Scientist: The target is a putative quinol monooxygenase from a Vagococcus species, and the chain shown may be only one domain of it. Target sequence: MITLIAEDFIHPESIEIVKPIYTKLIDETRKESGCISYHLHQDLKQPGHFVFIEKWQDEQAIQNHVDSPHFKKLVPLIDKHIFQEAKYMRLSDF
The binder is a 68-residue miniprotein. Starting design: GEPIVINLTPDEVEVLLEYWGVDAEEYLATYDGEPVPVEESEEFQTVFVLYRDEDGEPRMAAYPYRLN

In silico complex, binder last:
Amino acid sequence: MITLIAEDFIHPESIEIVKPIYTKLIDETRKESGCISYHLHQDLKQPGHFVFIEKWQDEQAIQNHVDSPHFKKLVPLIDKHIFQEAKYMRLSDF
Amino acid sequence: GEPIVINLTPDEVEVLLEYWGVDAEEYLATYDGEPVPVEESEEFQTVFVLYRDEDGEPRMAAYPYRLN
């Protein structure tokens, strides 16, 4: 099992634009057989700072996600509104 | 802060209208093609307006009027 933490940094003026796009991404991602969990959080101090906490069965599940039609369609739409490159970490269970 | 207008790309408009369950041509026809609010968020003080551009194509603008 692999845990991903992905941080997006969205322009504050674009938050309401990206929220429906995020919602569709989450809904489609949770249908993937390799997705154990997929949750989006919003920083209480910085509303444009969004944090995904994701759990995947294995590396192949993550690759299937990145190659999915919904990832390829929706992630670029979100990326148009970033003010800083996304950060991510890949974590194993302890 | 200053008013900001964000023009959505056609792909963004497609996703948002699908999410809200809005048919752009039907909605604009109901309002005689005048610019019309289609969604509003009090939390982030944003209004989305559907309108026809110079070529008659449905477009959308977001007006997030308060940025602190």
Where does it sit?

Colleague: Mostly on target helices. One stretch offers acids, Glu13, Glu14 and Glu16, beside greasy Ile17 and Ile21. Around them lie the lysines Lys24, Lys73 and Lys80, with Leu77 between. The binder's first helix covers the lysine side, while its strands and a loop cover the acidic side. Structures and outcomes here are all computed, not measured, so whether any design binds is unknown.

Scientist: First change: Phe44→Tyr, on a binder strand. Phe44 lies against the target's Glu16 and Lys19. What happens?

Colleague: A predicted gain, so Tyr44 is carried forward. The new ring rests on the target's Pro12 and Glu13 instead. Tyrosine stays aromatic but adds a polar hydroxyl, which probably suits this mixed surface better.

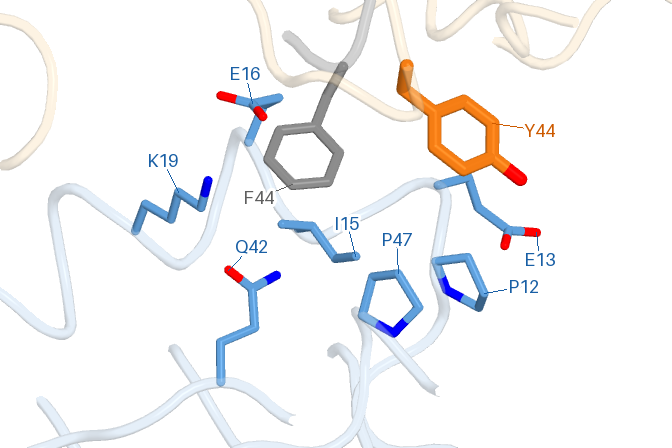
Phe44→Tyr near target residues Pro12, Glu13, Ile15, Glu16, Lys19, Gln42 and Pro47; old side chain gray, new one orange, target blue. In every panel, a dashed line is a polar contact in that particular model; only those that persist from model to model count as bonds in the text.

Scientist: Next, Glu12→Thr, on the first helix. Glu12 touches target Leu77, forms a salt bridge with Lys80 and hydrogen-bonds to His81.

Colleague: This one is a large predicted loss, and Glu12 stays. The model no longer settles on a reliable placement, so new contacts can't be read. Threonine has no charge to offer Lys80, which may be part of the reason.

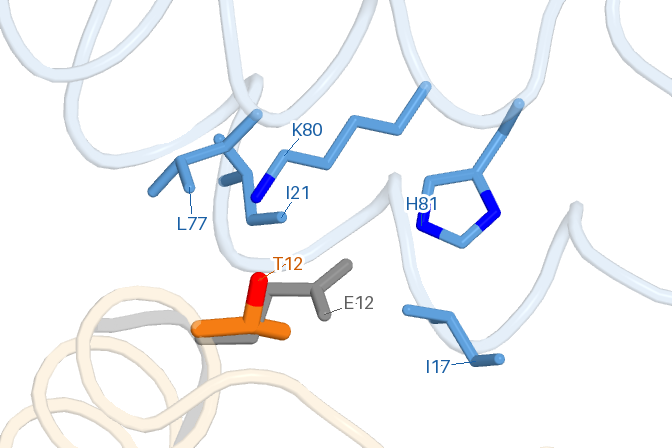
Glu12→Thr, with target residues Ile17, Ile21, Leu77, Lys80 and His81.

Scientist: And Glu12→Asn/Ser41→Arg? Glu12 has the same contacts as before, and loop residue Ser41 sits against the target's Glu16 and hydrogen-bonds to it.

Colleague: Again the predicted loss is large, and the running best stands. Placement is unreliable here too. Asparagine, like threonine, lacks the charge that pairs with Lys80, but the two changes can't be separated.

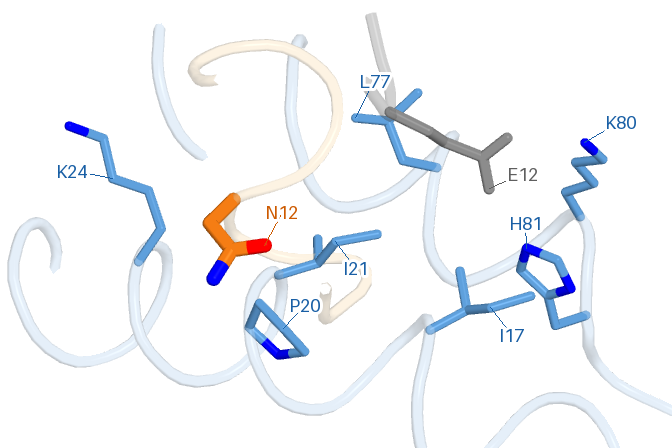
Glu12→Asn, with the variant laid onto the earlier design's pose, near target residues Ile17, Pro20, Ile21, Lys24, Leu77, Lys80 and His81.

Scientist: Then Pro64→Ala, on the last strand, where the proline rests on the target's Glu13.

Colleague: The variant shows a predicted gain and becomes the running best. Ala64 still touches Glu13, so the contacts don't explain the improvement.

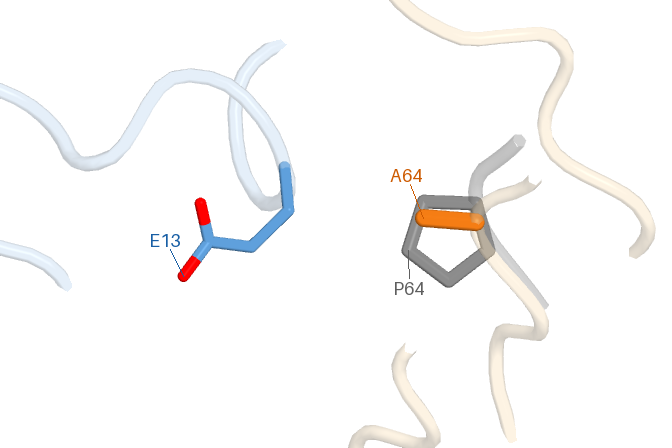
Pro64→Ala beside target residue Glu13.

Scientist: Now a group: Glu40→Gln/Glu42→Asn/Tyr44→Met/Phe48→Leu. Glu40 and Glu42 only graze the target, at Glu16 and Pro47. Tyr44 covers Pro12 and Glu13, and Phe48 covers Glu16 and Ile17.

Colleague: Compared with the running best, it is a predicted loss, and none of the four is kept. Met44 holds the same target residues as Tyr44, but Leu48 keeps only a slight touch on Ile17. Losing the larger aromatic surface at 48 may contribute, though nothing isolates it.

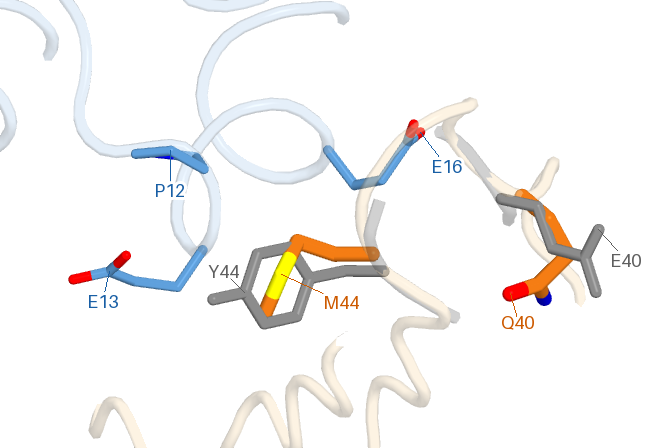
Tyr44→Met and Glu40→Gln, with target residues Pro12, Glu13 and Glu16.

Scientist: Another group: Thr9→Asp/Glu12→Thr/Val22→Ile/Glu43→Leu. Thr9 leans on the target's Lys80, Glu12 has its contacts with Leu77, Lys80 and His81, Val22 touches nothing there, and Glu43 just reaches Pro12.

Colleague: Together they give a predicted gain, and all four are carried forward. Thr12 keeps only light contact with target Ile17, Ile21 and Leu77. Asp9 lies against Lys80, so its negative charge may make up for the one lost at 12. That would fit Glu12→Thr failing alone, but no single change earns the credit.

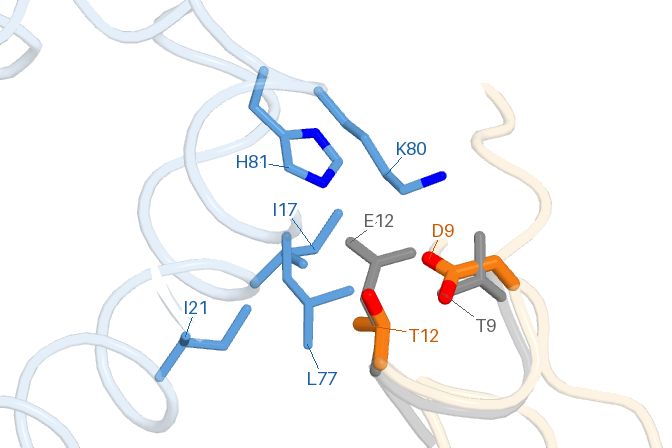
Glu12→Thr and Thr9→Asp, with target residues Ile17, Ile21, Leu77, Lys80 and His81.

Scientist: What about Tyr31→Asn, in a loop that doesn't touch the target?

Colleague: That is a predicted loss, so Tyr31 stays. Asn31 makes no target contact either, yet Asp9 loses its hold on the target's Lys80. The effect is presumably indirect; the contacts show no more than that.

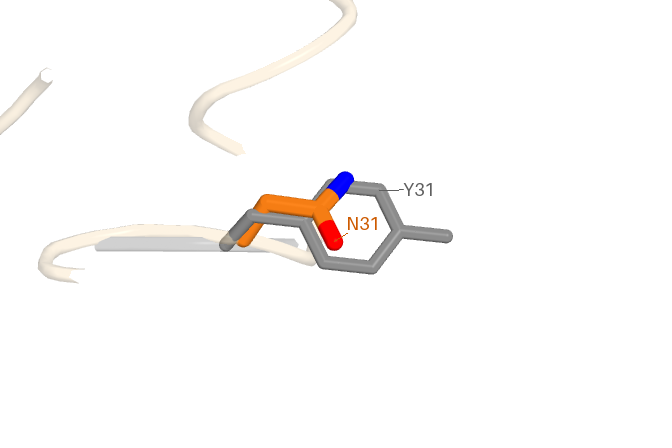
Tyr31→Asn, with no target residue close enough to be drawn.

Scientist: Next, Ile6→Arg/Val15→Thr/Tyr19→Leu/Tyr44→Ile. In the running best, Ile6 covers target Glu13 and Ile17, Val15 covers Ile21, Tyr19 covers Pro20 and Thr23, and Tyr44 covers Pro12 and Glu13.

Colleague: The predicted loss is large, and the set is dropped. Arg6 does gain a salt bridge with the target's Glu13 and a hydrogen bond to Ser14. Elsewhere, though, Ile44 no longer reaches Glu13, and binder Glu14 loses its salt bridge with Lys73. One new charge pair evidently doesn't offset the rest, whichever change does the harm.

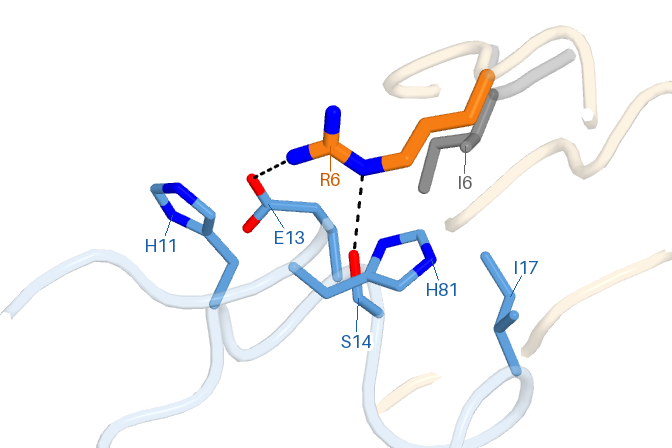
Ile6→Arg, with target residues His11, Glu13, Ser14, Ile17 and His81.

Scientist: Asn7→Asp/Arg66→Pro changes two strand residues, neither with a steady contact on the target.

Colleague: Another large predicted loss, leaving the running best as it was. The new residues don't touch the target either, so the contacts offer no explanation.

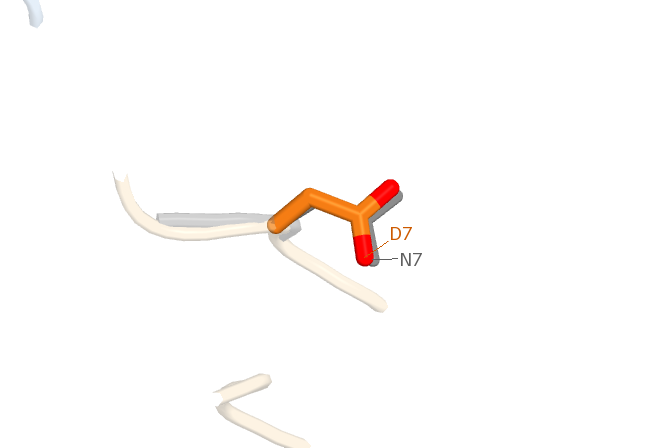
Asn7→Asp, with no target residue close enough to be drawn.

Scientist: And Thr46→Ala/Ala64→Arg, on neighboring parts of the sheet? Thr46 rests on the target's Glu16 and Ala64 on Glu13.

Colleague: It falls well behind the running best, a large predicted loss. Ala46 keeps its contact, and Arg64 even hydrogen-bonds to the backbone of target Glu13. Arginine is much bulkier than alanine, which may not suit this spot, but the contacts alone don't settle it.

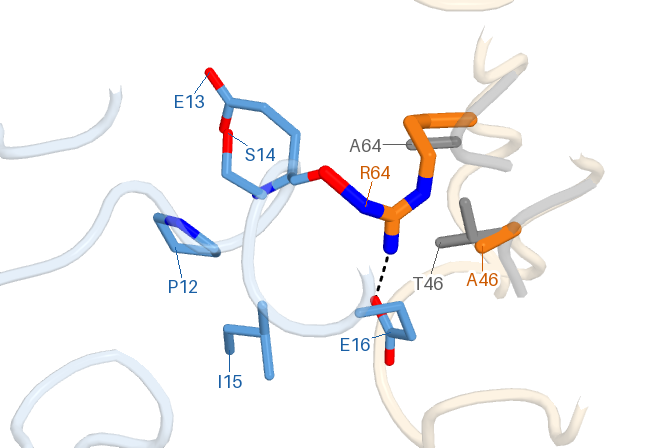
Ala64→Arg and Thr46→Ala, with target residues Pro12, Glu13, Ser14, Ile15 and Glu16.

Scientist: Now Asp9→Asn/Glu40→Tyr/Glu42→Arg/Phe48→Leu. Asp9 sits on the target's Lys80 and Glu40 grazes Glu16. Glu42 pairs with Lys19, although acidic Glu16 is close by. Phe48 covers Glu16 and Ile17.

Colleague: A large predicted loss, so all four are left out. Asn9 still meets Lys80, but Tyr40 and Arg42 find no steady partner and Leu48 just brushes Ile17. Arg42 carries the same charge as Lys19, so that attraction is gone, one likely factor among several.

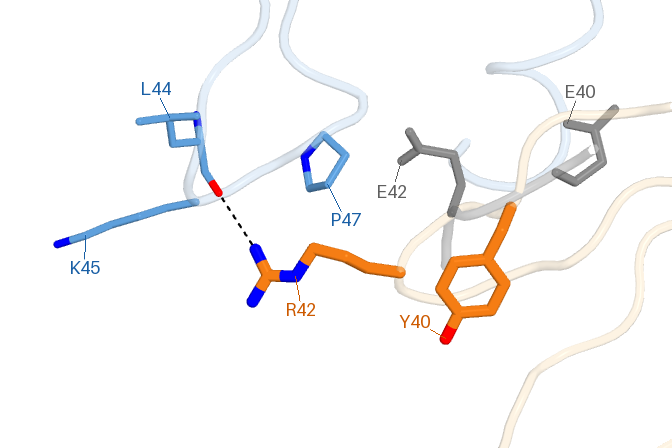
Glu42→Arg and Glu40→Tyr, with the old binder laid onto the new pose, near target residues Leu44, Lys45 and Pro47.

Scientist: On the first helix, Thr12→Val/Glu14→Gln/Leu16→Lys/Glu18→Pro. Thr12 lightly touches target Ile17, Ile21 and Leu77. Glu14 and Glu18 form salt bridges with Lys73 and Lys24, and Leu16 covers Pro20.

Colleague: The predicted loss is large, and the helix stays as it was. No dependable placement remains from which to read contacts. Removing two acids that face target lysines probably hurts, though the other changes may too.

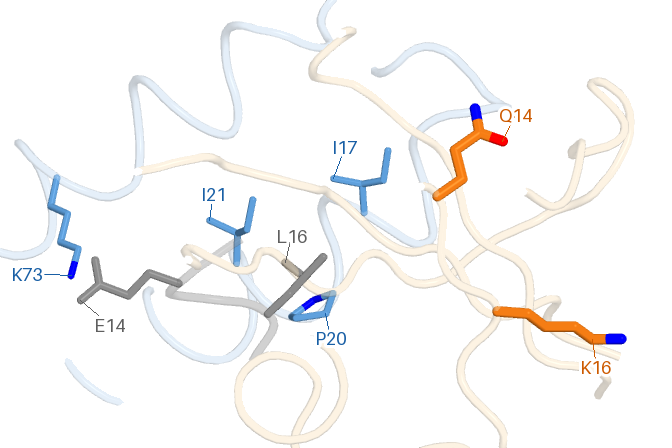
Leu16→Lys and Glu14→Gln, with the variant laid onto the earlier design's pose, near target residues Ile17, Pro20, Ile21 and Lys73.

Scientist: Then Tyr27→Ala/Glu39→Arg, on the second helix and a strand. Neither old residue has a steady target contact.

Colleague: Here there is a predicted gain, and both changes join the running best. Arg39 now lies against the target's Glu16, and opposite charges plausibly favor that. Ala27 still touches nothing on the target, and its share is unknown.

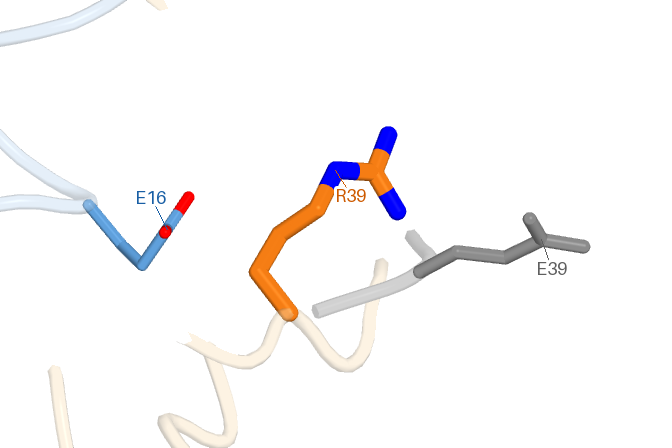
Glu39→Arg beside target residue Glu16.

Scientist: Glu14→Ala/Glu42→Asp/Thr46→Ala/Ala64→Tyr comes next. Glu14 pairs with the target's Lys73, Glu42 touches Pro47, Thr46 rests on Glu16 and Ala64 on Glu13.

Colleague: It is a large predicted loss, and none is adopted. Tyr64 still meets Glu13, but the other three new residues lose their contacts, and Arg39 comes away from Glu16. Ala14 can't form a salt bridge with Lys73, which probably counts against the set.

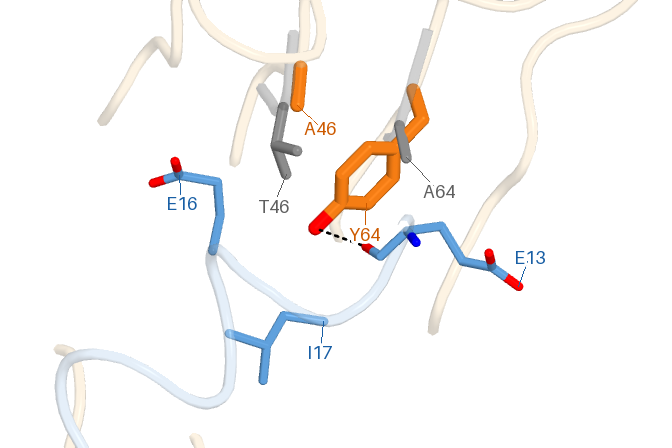
Ala64→Tyr and Thr46→Ala, with target residues Glu13, Glu16 and Ile17.

Scientist: Tyr19→Phe/Ser41→Lys/Tyr44→Ser/Thr46→Arg? Tyr19 covers target Pro20 and Thr23, Ser41 covers Ile15 and Glu16, Tyr44 covers Pro12 and Glu13, and Thr46 rests on Glu16.

Colleague: Once more the predicted loss is large, and the running best holds. Phe19 keeps its contacts. Ser44 hydrogen-bonds to Glu16, and Arg46 to the backbone of Glu13. However, the binder's Glu14, Glu18 and Arg39 all lose their target partners. Small Ser44 also gives up the aromatic surface on Pro12, perhaps part of the cost.

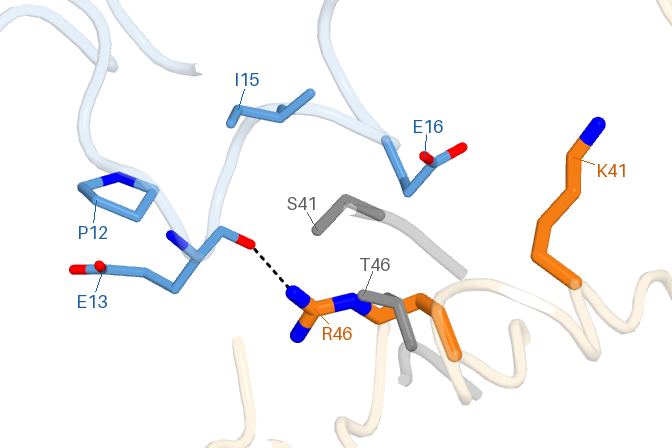
Thr46→Arg and Ser41→Lys, with target residues Pro12, Glu13, Ile15 and Glu16.

Scientist: A single change: Arg39→Lys, which keeps the positive charge. Arg39 lies against the target's Glu16.

Colleague: Even so, a large predicted loss, and Arg39 stays. Lys39 has no steady target contact, and nearby loop contacts with Ile15, Pro47 and Pro12 go as well. Positive charge alone seems insufficient; arginine's larger head group may matter.

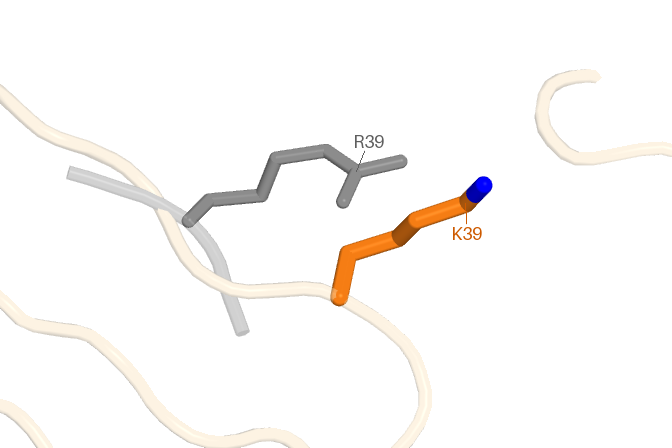
Arg39→Lys, with the old binder laid onto the new pose and no target residue close enough to be drawn.

Scientist: And Thr46→Phe, where the threonine rests on the target's Glu16?

Colleague: It brings a predicted loss, so Thr46 remains. Phe46 touches both Glu13 and Glu16, but Ser41 lets go of Ile15 and Glu16, and Glu42 of Pro47. The bulkier ring may disturb the neighboring loop.

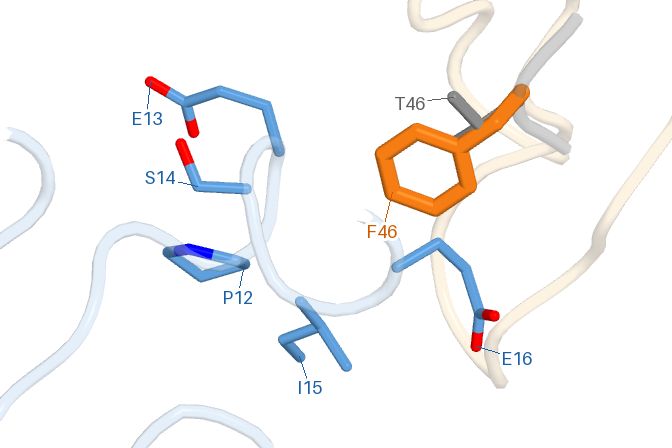
Thr46→Phe, with target residues Pro12, Glu13, Ser14, Ile15 and Glu16.

Scientist: Asp11→Asn/Glu40→Arg: Asp11 sits on the target's Leu77, and Glu40 grazes Glu16.

Colleague: That costs a great deal, a large predicted loss, and neither change is kept. The placement becomes unreliable, so the contacts can't explain why.

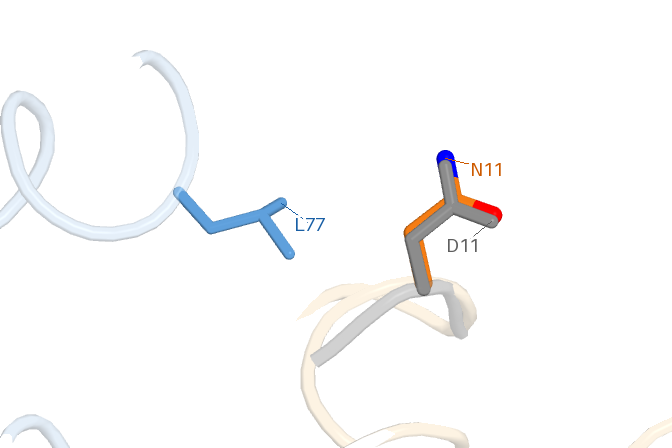
Asp11→Asn beside target residue Leu77.

Scientist: Which design comes out best overall?

Colleague: The Tyr27→Ala/Glu39→Arg variant, which also carries Phe44→Tyr, Pro64→Ala and the group Thr9→Asp/Glu12→Thr/Val22→Ile/Glu43→Leu. Against the start it is a large predicted gain. Final design: GEPIVINLDPDTVEVLLEYWGIDAEEALATYDGEPVPVRESELYQTVFVLYRDEDGEPRMAAYAYRLN

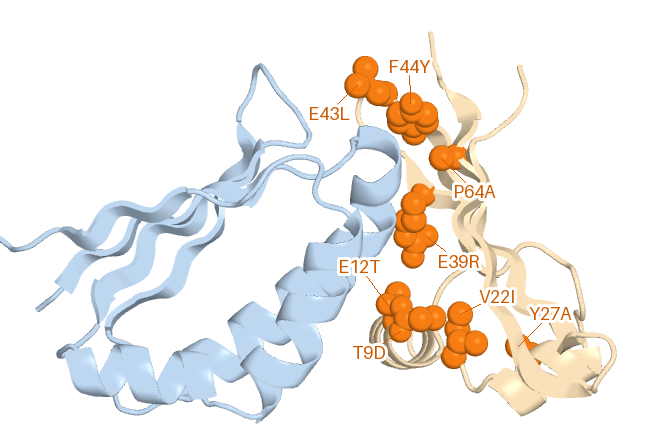
The whole final complex, target pale blue and binder pale orange, with the side chains that differ from the start as orange spheres.

Scientist: So what does this target want from a binder?

Colleague: The predictions favor a first helix with acids facing the target's lysines: Glu14 to Lys73, Glu18 to Lys24, and Asp9 just ahead of it to Lys80. Between them, Val15, Leu16 and Tyr19 cover Pro20, Ile21 and Thr23. Sets that remove these acids do badly, though always alongside other changes. Position 12 depends on context: threonine fails alone but is accepted together with Asp9 and two other changes.

Scientist: And on the acidic side?

Colleague: Arg39 against Glu16 is the clearest case, since even lysine fails there. Tyrosine beats phenylalanine at 44, while methionine, isoleucine and serine appear only in losing sets. At 46, keep threonine: phenylalanine loses alone, and alanine and arginine lose in company. Small Ala64 beats proline, and larger residues there occur only in losing sets. Phe48 and Ile6 supply greasy cover for Ile17, and replacing either coincides with a loss, never in isolation.

Scientist: What should be avoided?

Colleague: Trading away those acids, adding bulk at 46, and assuming that a new hydrogen bond or salt bridge pays for contacts lost elsewhere. Residues away from the interface deserve care too: Tyr31→Asn alone brings a predicted loss.